# Reading a Nanobody Interface on a PqqD Family Chaperone, One Substitution at a Time

## The chemical problem

How does a nanobody hold a surface that is greasy in one place and charged in the next? The target is a PqqD family peptide modification chaperone from an unclassified Brachybacterium. Its site combines a strand, with Leu29, His30 and Val31, and helices that supply Phe99, Leu103 and several small alanines. Among these sit two acids, Glu32 and Asp98, and the polar Gln102. A binder has to satisfy all of it at once.

Target sequence: MTRLRLARIVREVDGDDLWIGAVPHGPILHVEGAGAMVLAVLEGRDPLTVTDPAVGALREAPLPAPGDRPVLTAAQIVDALAADIPDLPEEADASIRDFLAQLRAAGILEVLVEADGGRA

Starting nanobody, the first baseline: QVQLQESGGGLVMTGGSLRLSCAVSGRIPSNAILAWFRQAPGKEREFVSGMTWTGWLSYSADSVKDRFTISRDKTKNTVYLQMNSLKPEDTAVYYCAARTSDSGPLSTDESDYDYWGQGTQVTVSS

Co-folded model of the target and the binder:
């Protein structure tokens, strides 16, 4: 099982816009839709709190320190979203896994290898 | 195989708006990346804007990110480029491109894109 954690990134919330980028070199990406909920899970936050319903905008939250960032498998991320979203569509698993691969390719996520071999 | 067909180009005045469409046919993997490139006369082709097929990530060249928005219509397999506040320097042939191979990095390099449309001309006049 591939284990994932947020790498060193910058993140900015500007009204309804969520921007992320890998440090020191990476594209600045606009995160939209359910991607913001996946990012919240990667940050150890409740995905249902990504928007502030009183304002109708994305909720600001500090990035956790590197040592506080959860280490998750894709399956754990999917399960976290399924627990909070009762009508999660069947294709959501594939979409989440593709999104995680895209974040990994952009340097947003790092892969962790366990001491016992680290095979994915 | 994937086929891409652009439409919506034309002549528009400075400050105007135009929406380009890219009809996508064939089998599109869920990890595909769709992008717009453009080529002005005498210039090399350059990245404009790109997005993941799911629509959860997008990225744009600095020169257009405040004026151009990439989007898709899931029901029509169509990708759009909304171009606002057009300037004469936006005059170019605009190409739709797709990367359907591995989930590589989100790239502005045209060599990372496997499929290309024929292009549509956008001309911005004074």
């Amino acid at each position: 099982m591939t284990r994932l954690r947020l790498a060193r990134i910058v993140r900015e919330v500007d009204g309804d816009d969520l921007w992320i980028g890998a440090v020191p070199h990476g594209p600045i990406l606009h995160v939209e839709g359910a991607g913001a909920m996946v990012l919240a899970v990667l940050e150890g936050r409740d995905p249902l709190t990504v928007t502030d319903p009183a304002v109708g905008a994305l909720r600001e939250a500090p990035l956790p320190a590197p040592g506080d960032r959860p280490v998750l498998t894709a399956a754990q991320i999917v399960d976290a979203l399924a627990a909070d979203i009762p009508d999660l569509p069947e294709e959501a698993d594939a979409s989440i896994r593709d999104f995680l691969a895209q974040l990994r390719a952009a340097g947003i996520l790092e892969v962790l290898v366990e001491a016992d071999g680290g095979r994915a | 195989q994937v086929q891409l067909q652009e439409s919506g180009g034309g002549l528009v005045m400075t400050g105007g708006s135009l929406r380009l469409s890219c009809a996508v046919s064939g089998r599109i993997p869920s990890n595909a990346i769709l992008a717009w490139f453009r080529q002005a006369p005498g210039k090399e082709r350059e990245f404009v804007s790109g997005m993941t097929w799911t629509g959860w990530l997008s990225y744009s060249a600095d020169s257009v990110k405040d004026r151009f928005t990439i989007s898709r219509d899931k029901t029509k397999n169509t990708v759009y480029l909304q171009m606002n506040s057009l300037k004469p320097e936006d005059t170019a042939v605009y190409y739709c491109a797709a990367r359907t191979s591995d989930s590589g990095p989100l790239s502005t390099d045209e060599s990372d894109y496997d499929y290309w449309g024929q292009g549509t001309q956008v001309t911005v006049s004074s």

Residues are numbered sequentially along each chain, not by an antibody scheme. Everything here is computed, not measured: a structure prediction model supplies the poses, and its scoring of the interface, not a binding experiment, settles each outcome.

In the starting model, the binder's CDR2 does much of the work. Trp56 and Ser58 each pair backbone to backbone with the target strand, at Glu32 and His30. Trp56 also packs against Ala34, Gly35, Ser95, Ile96 and Phe99, while Leu57 and Tyr59 rest on hydrophobic residues. CDR1 reaches Asp98, and CDR3 touches Ala105 and Leu29.

## T52S

Thr52, in the binder's CDR2, packs against the target's Gln102. The candidate trims it to serine, which keeps the hydroxyl and drops a methyl. Does that methyl matter?

Result: the substitution is predicted to be neutral, and the baseline stays as it is. Ser52 only grazes Gln102, and the neighbouring Leu57 loses its packing on the target's Leu103. The likely reading is that the contact made by Thr52 is worth little by itself.

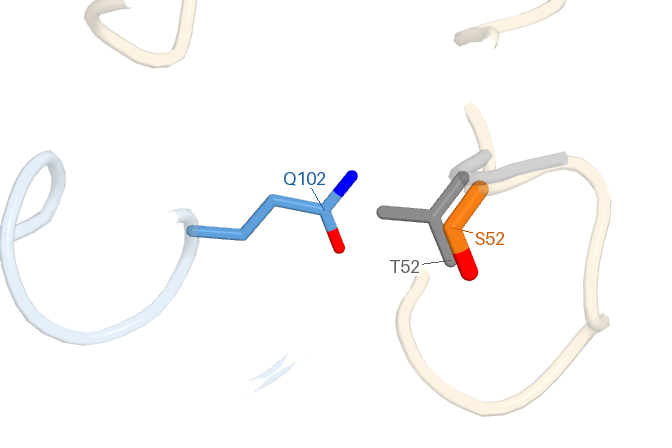
Close-up of T52S, with the old side chain in gray, the new one in orange and the target's Gln102 in blue. In every panel, a dashed line is a polar contact in that particular model; only those that persist from model to model count as bonds in the text.

## T52I

Now the same threonine, still packed on Gln102 of the target, becomes isoleucine. The hydroxyl goes and a larger, wholly greasy side chain arrives. Is more hydrophobic surface welcome here?

Result: the candidate underperforms in silico, and the baseline is kept. The model gives no trustworthy placement for Ile52, so no replacement contact can be claimed. One plausible reason is that a bulkier, nonpolar side chain is a poor partner for polar Gln102.

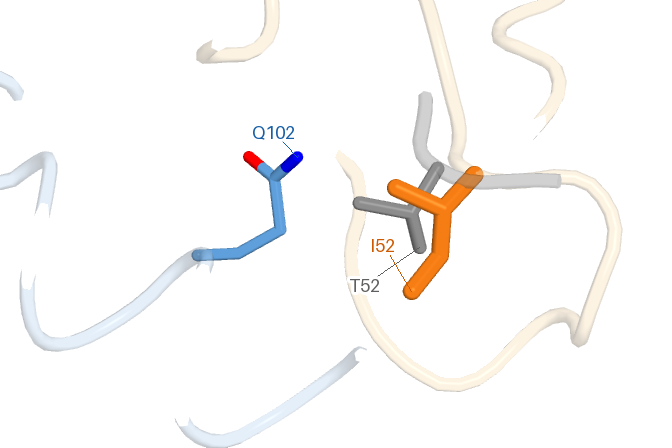
Close-up of T52I, with the target's Gln102 drawn.

## S58G

Ser58, in CDR2, shares a backbone-to-backbone hydrogen bond with the target's His30. Glycine has a backbone too, so could it do the same job without a side chain?

Result: S58G is predicted to bind more weakly than the baseline, which remains in place. The new residue has no confidently modelled position, so the fate of the hydrogen bond is uncertain. Glycine is more flexible than serine, which may make this stretch harder to hold in a pairing shape.

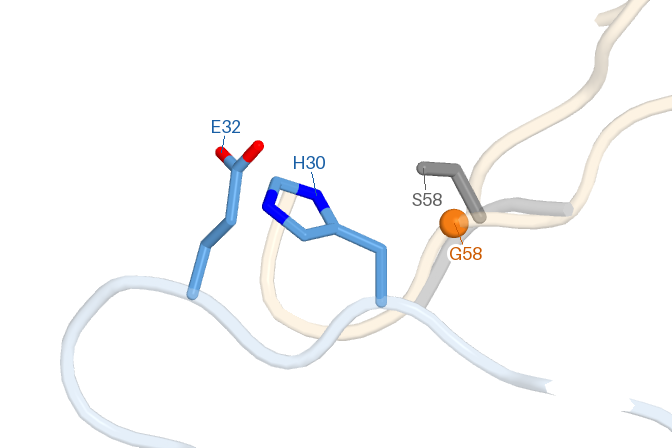
Close-up of S58G, with the target's His30 and Glu32 drawn.

## N31D

In CDR1, Asn31 packs against Asp98 of the target. The candidate replaces it with aspartate, nearly the same size but negatively charged. What happens when only the charge really changes?

Result: the substitution is predicted to be deleterious and is not carried forward. Asp31 cannot be placed with confidence. Like charges repel, so an acid facing the target's Asp98 is a likely source of the loss.

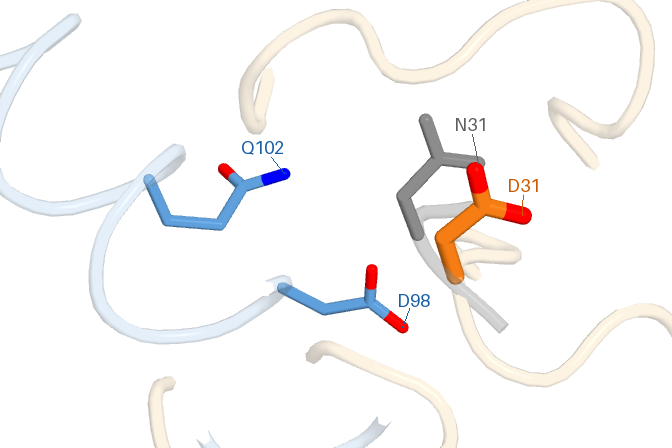
Close-up of N31D, with the target's Asp98 and Gln102 drawn.

## P105R

Pro105, in CDR3, packs against the target's Ala105; the shared number is a coincidence. Arginine would swap a compact, rigid residue for a long, positively charged one. Does the interface prefer the small greasy contact or the new side chain?

Result: the candidate outperforms the baseline in silico and becomes the new baseline. Oddly, Arg105 makes less contact than proline did, only brushing Ala105. The listed contacts therefore don't explain the gain.

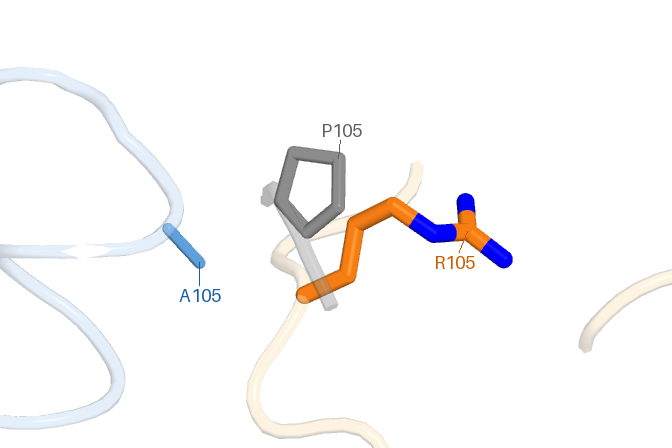
Close-up of P105R, with the target's Ala105 drawn.

## G55R

Gly55 sits in CDR2 beside Trp56 and has only a marginal contact with the target's Glu32. Arginine carries a positive charge, and Glu32 is negative. Should one expect a salt bridge?

Result: G55R is predicted to be strongly deleterious, and the baseline with Arg105 stands. No reliable pose emerges for the new arginine, and so no salt bridge can be read from the model. Glycine has no side chain, so the sheer size of arginine may be the trouble, outweighing any attraction between charges.

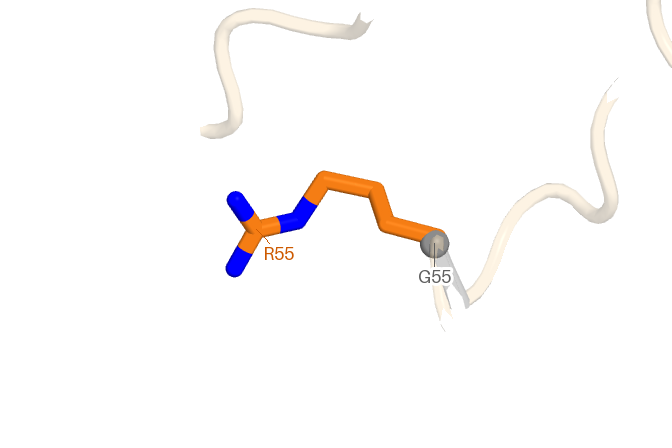
Close-up of G55R, with no target residue close enough to be drawn.

## S58D

Back to Ser58, still hydrogen-bonded through its backbone to the target's His30. Aspartate is only modestly larger than serine but brings a negative charge. Can the position accept it?

Result: this candidate is predicted to bind far more weakly, so the baseline does not move. Asp58 lacks a dependable modelled placement. The target's acidic Glu32 lies nearby, and repulsion between the two acids is a reasonable suspicion.

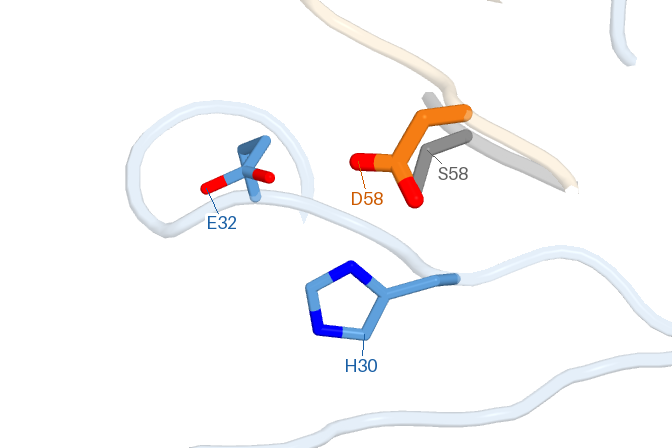
Close-up of S58D, with the target's His30 and Glu32 drawn.

## Y59S

Tyr59, at the end of the CDR2 contact stretch, lays its aromatic side chain against the target's Leu29. Serine is small and polar. Could a hydrogen bond make up for the missing ring?

Result: Y59S underperforms in silico, and the baseline is retained. The serine side chain does gain a hydrogen bond, to the backbone of the target's Ile28. Elsewhere, the binder's Arg105 now packs on Ala105, but its Leu106 lets go of Leu29. The likely lesson is that one polar contact doesn't repay the hydrophobic contact lost at Leu29.

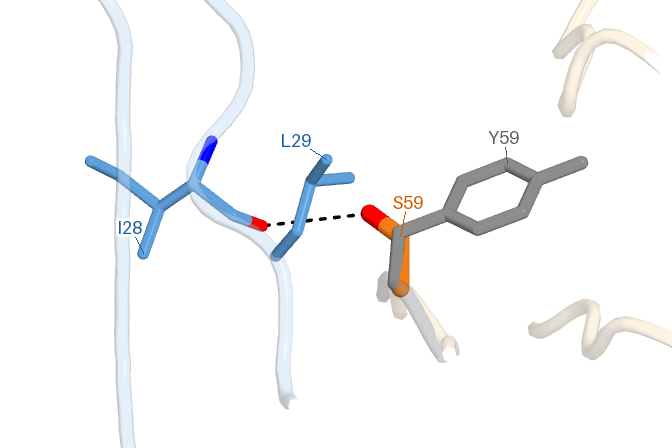
Close-up of Y59S, with the target's Ile28 and Leu29 drawn.

## L57K

Leu57, in CDR2, packs against four hydrophobic target residues: Leu29, Val31, Phe99 and Leu103. Lysine is also long, but it ends in a positive charge. Is length enough?

Result: the substitution is predicted to be severely deleterious, leaving the baseline unchanged. Lys57 has no confident position in the model. A charge is costly to bury among greasy side chains, which probably accounts for much of the loss.

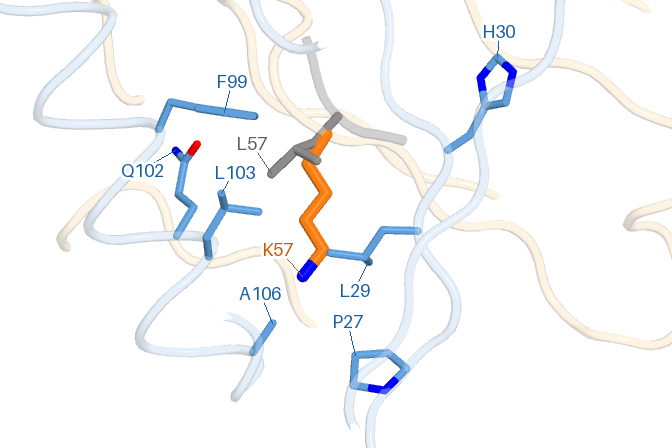
Close-up of L57K, the variant laid onto the earlier design's pose, with the target's Pro27, Leu29, His30, Phe99, Gln102, Leu103 and Ala106 drawn.

## I28L

The binder's own Ile28, in CDR1, has no steady contact with the target. Leucine has the same number of carbons, branched differently. Can so quiet a change, away from the contacts, register at all?

Result: I28L is predicted to be beneficial, and it joins Arg105 in the new baseline. Leu28 still makes no steady target contact, so the interface offers no direct explanation. An indirect effect on the shape of CDR1 is possible, but nothing here demonstrates it.

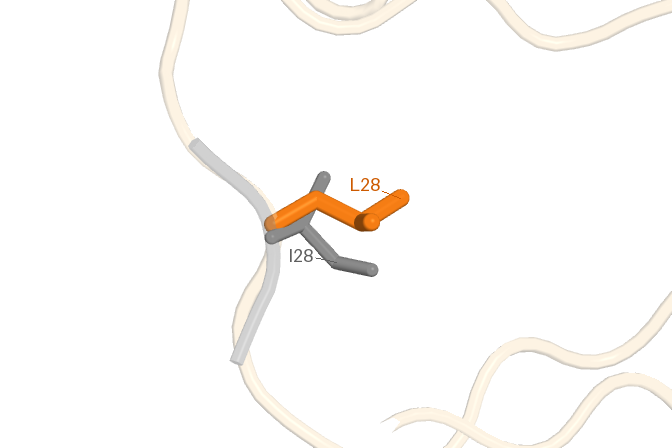
Close-up of I28L, with no target residue close enough to be drawn.

## D109S

Asp109 belongs to CDR3 and has no lasting contact with the target. Serine removes its negative charge and shortens it. Is a residue that touches nothing free to change?

Result: the candidate is predicted to bind more weakly, and the baseline holds. Ser109 makes no steady contact either. The cause is not visible at the interface; a supporting role within the binder is only a guess.

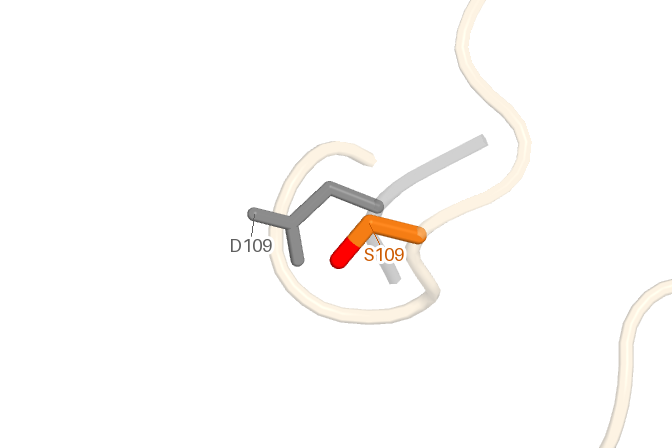
Close-up of D109S, with no target residue close enough to be drawn.

## T100V

Thr100, also in CDR3, is another residue without a steady target contact. Valine matches its shape closely but gives up the hydroxyl. Does that polar group count for anything?

Result: T100V is predicted to be deleterious, so the baseline carries on unchanged. Val100 remains out of steady contact, and the target side gives no reason for the drop.

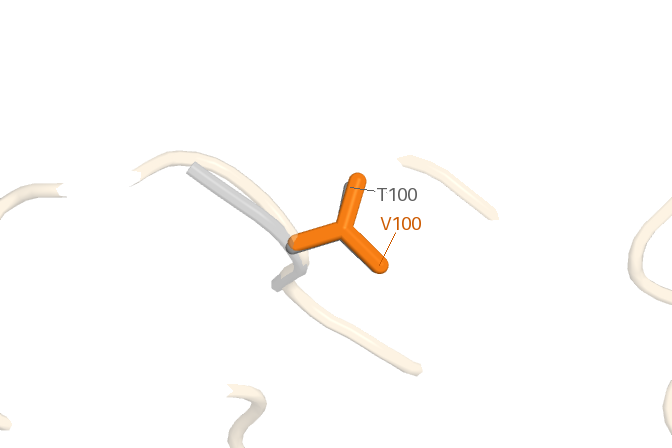
Close-up of T100V, with no target residue close enough to be drawn.

## T52Y

Thr52 returns, packed as before on the target's Gln102. Tyrosine offers a large aromatic ring together with a hydroxyl. Would a bigger, partly polar side chain grip Gln102 better?

Result: T52Y underperforms by a wide margin, and the baseline stays. Tyr52 does keep its packing on Gln102. Around it, the binder's Thr54 gains packing on Asp98 and Leu57 gains packing on Gln102, but Ser30 loses its hydrogen bond to Asp98, Asn31 its packing there, and Leu106 its contact with Leu29. The ring is probably too bulky for the loops to keep their arrangement.

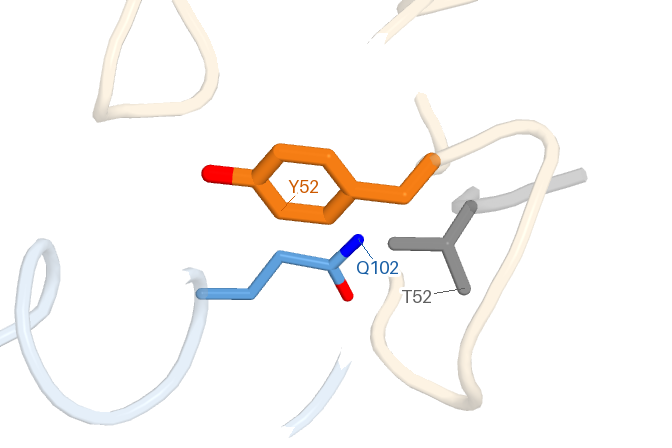
Close-up of T52Y, with the target's Gln102 drawn.

## S58E

Ser58 still pairs through its backbone with the target's His30. Glutamate carries the same charge as aspartate on a longer, more flexible arm. Does the extra reach help?

Result: S58E is predicted to be strongly deleterious, and the baseline is kept. Glu58 has no dependable placement. As with aspartate, a negative charge near the target's Glu32 is a likely problem.

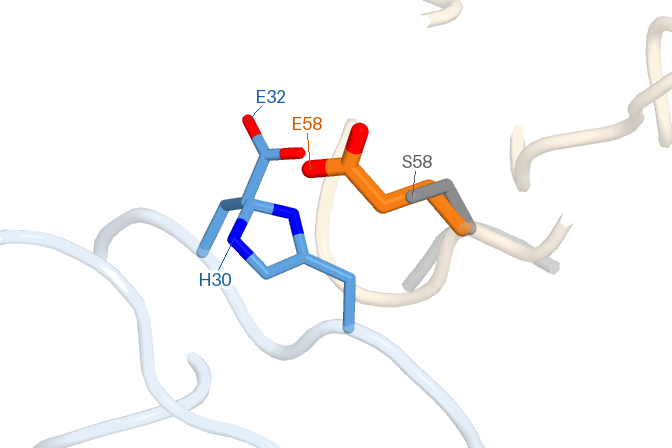
Close-up of S58E, the variant laid onto the earlier design's pose, with the target's His30 and Glu32 drawn.

## G104A

Gly104, in CDR3, just skims the target's Ala101, Gln102 and Ala105. Alanine adds a single methyl group. Is there room for it, and any use?

Result: the candidate is predicted to bind more tightly than the baseline and replaces it. Ala104 now packs against Ala101 and Gln102. A small nonpolar group meeting a lightly touched surface is a likely reason for the gain.

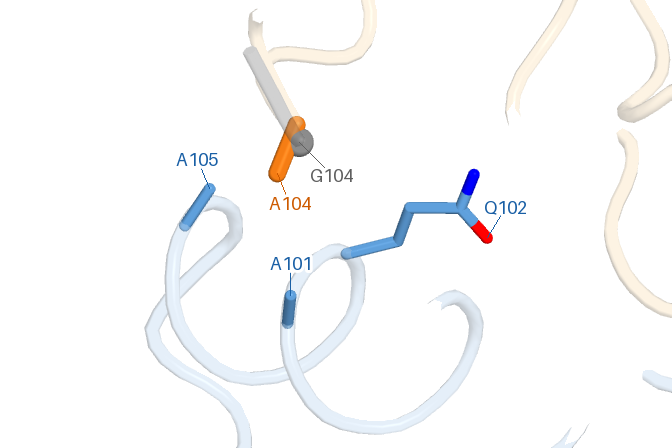
Close-up of G104A, with the target's Ala101, Gln102 and Ala105 drawn.

## The final design

The overall best is the starting nanobody with I28L/G104A/P105R, and it is predicted to outperform the start by a large margin. Its modelled interface is confident and keeps the CDR2 contacts of the start.

Final design: QVQLQESGGGLVMTGGSLRLSCAVSGRLPSNAILAWFRQAPGKEREFVSGMTWTGWLSYSADSVKDRFTISRDKTKNTVYLQMNSLKPEDTAVYYCAARTSDSARLSTDESDYDYWGQGTQVTVSS

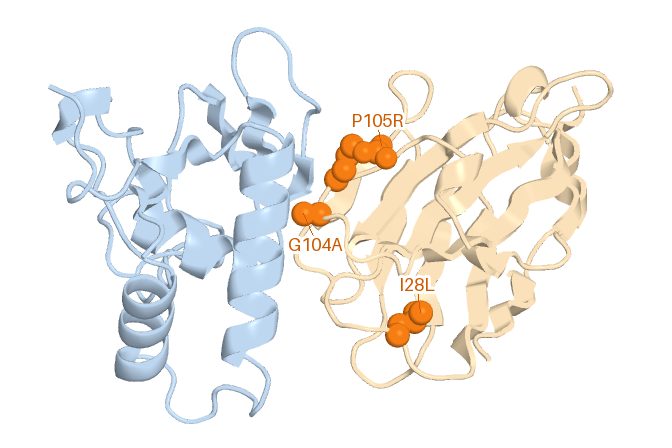
The whole final complex, with the target in pale blue, the binder in pale orange and the side chains that differ from the start as orange spheres.

## What this target wants from a binder

The predictions favor a CDR2 that stays close to the starting one. Position 57 wants a greasy side chain for the pocket of Leu29, Val31, Phe99 and Leu103; lysine fares very badly. Position 59 favors an aromatic ring on Leu29 over a small polar group. Position 58 favors serine: glycine is worse, and both acids are much worse. Position 55 favors glycine over arginine. Position 52 accepts threonine or serine, while isoleucine does worse and tyrosine far worse, so small and polar is the safer choice.

In CDR1, position 31 favors neutral asparagine over an acid beside the target's Asp98. In CDR3, a small methyl at 104 is favored, as is arginine at 105, though the latter's benefit has no clear contact behind it. Trp56, Ser30 and Leu106 make contacts in the final model but are never substituted, so their importance is inferred from the pose alone.

What should a designer avoid? Chiefly, added negative charge near Glu32 or Asp98, charge in the greasy pocket, and bulk where glycine or threonine sits in CDR2. Residues out of contact also deserve care: changes at 28, 100 and 109 all shift the prediction, for reasons the interface doesn't reveal.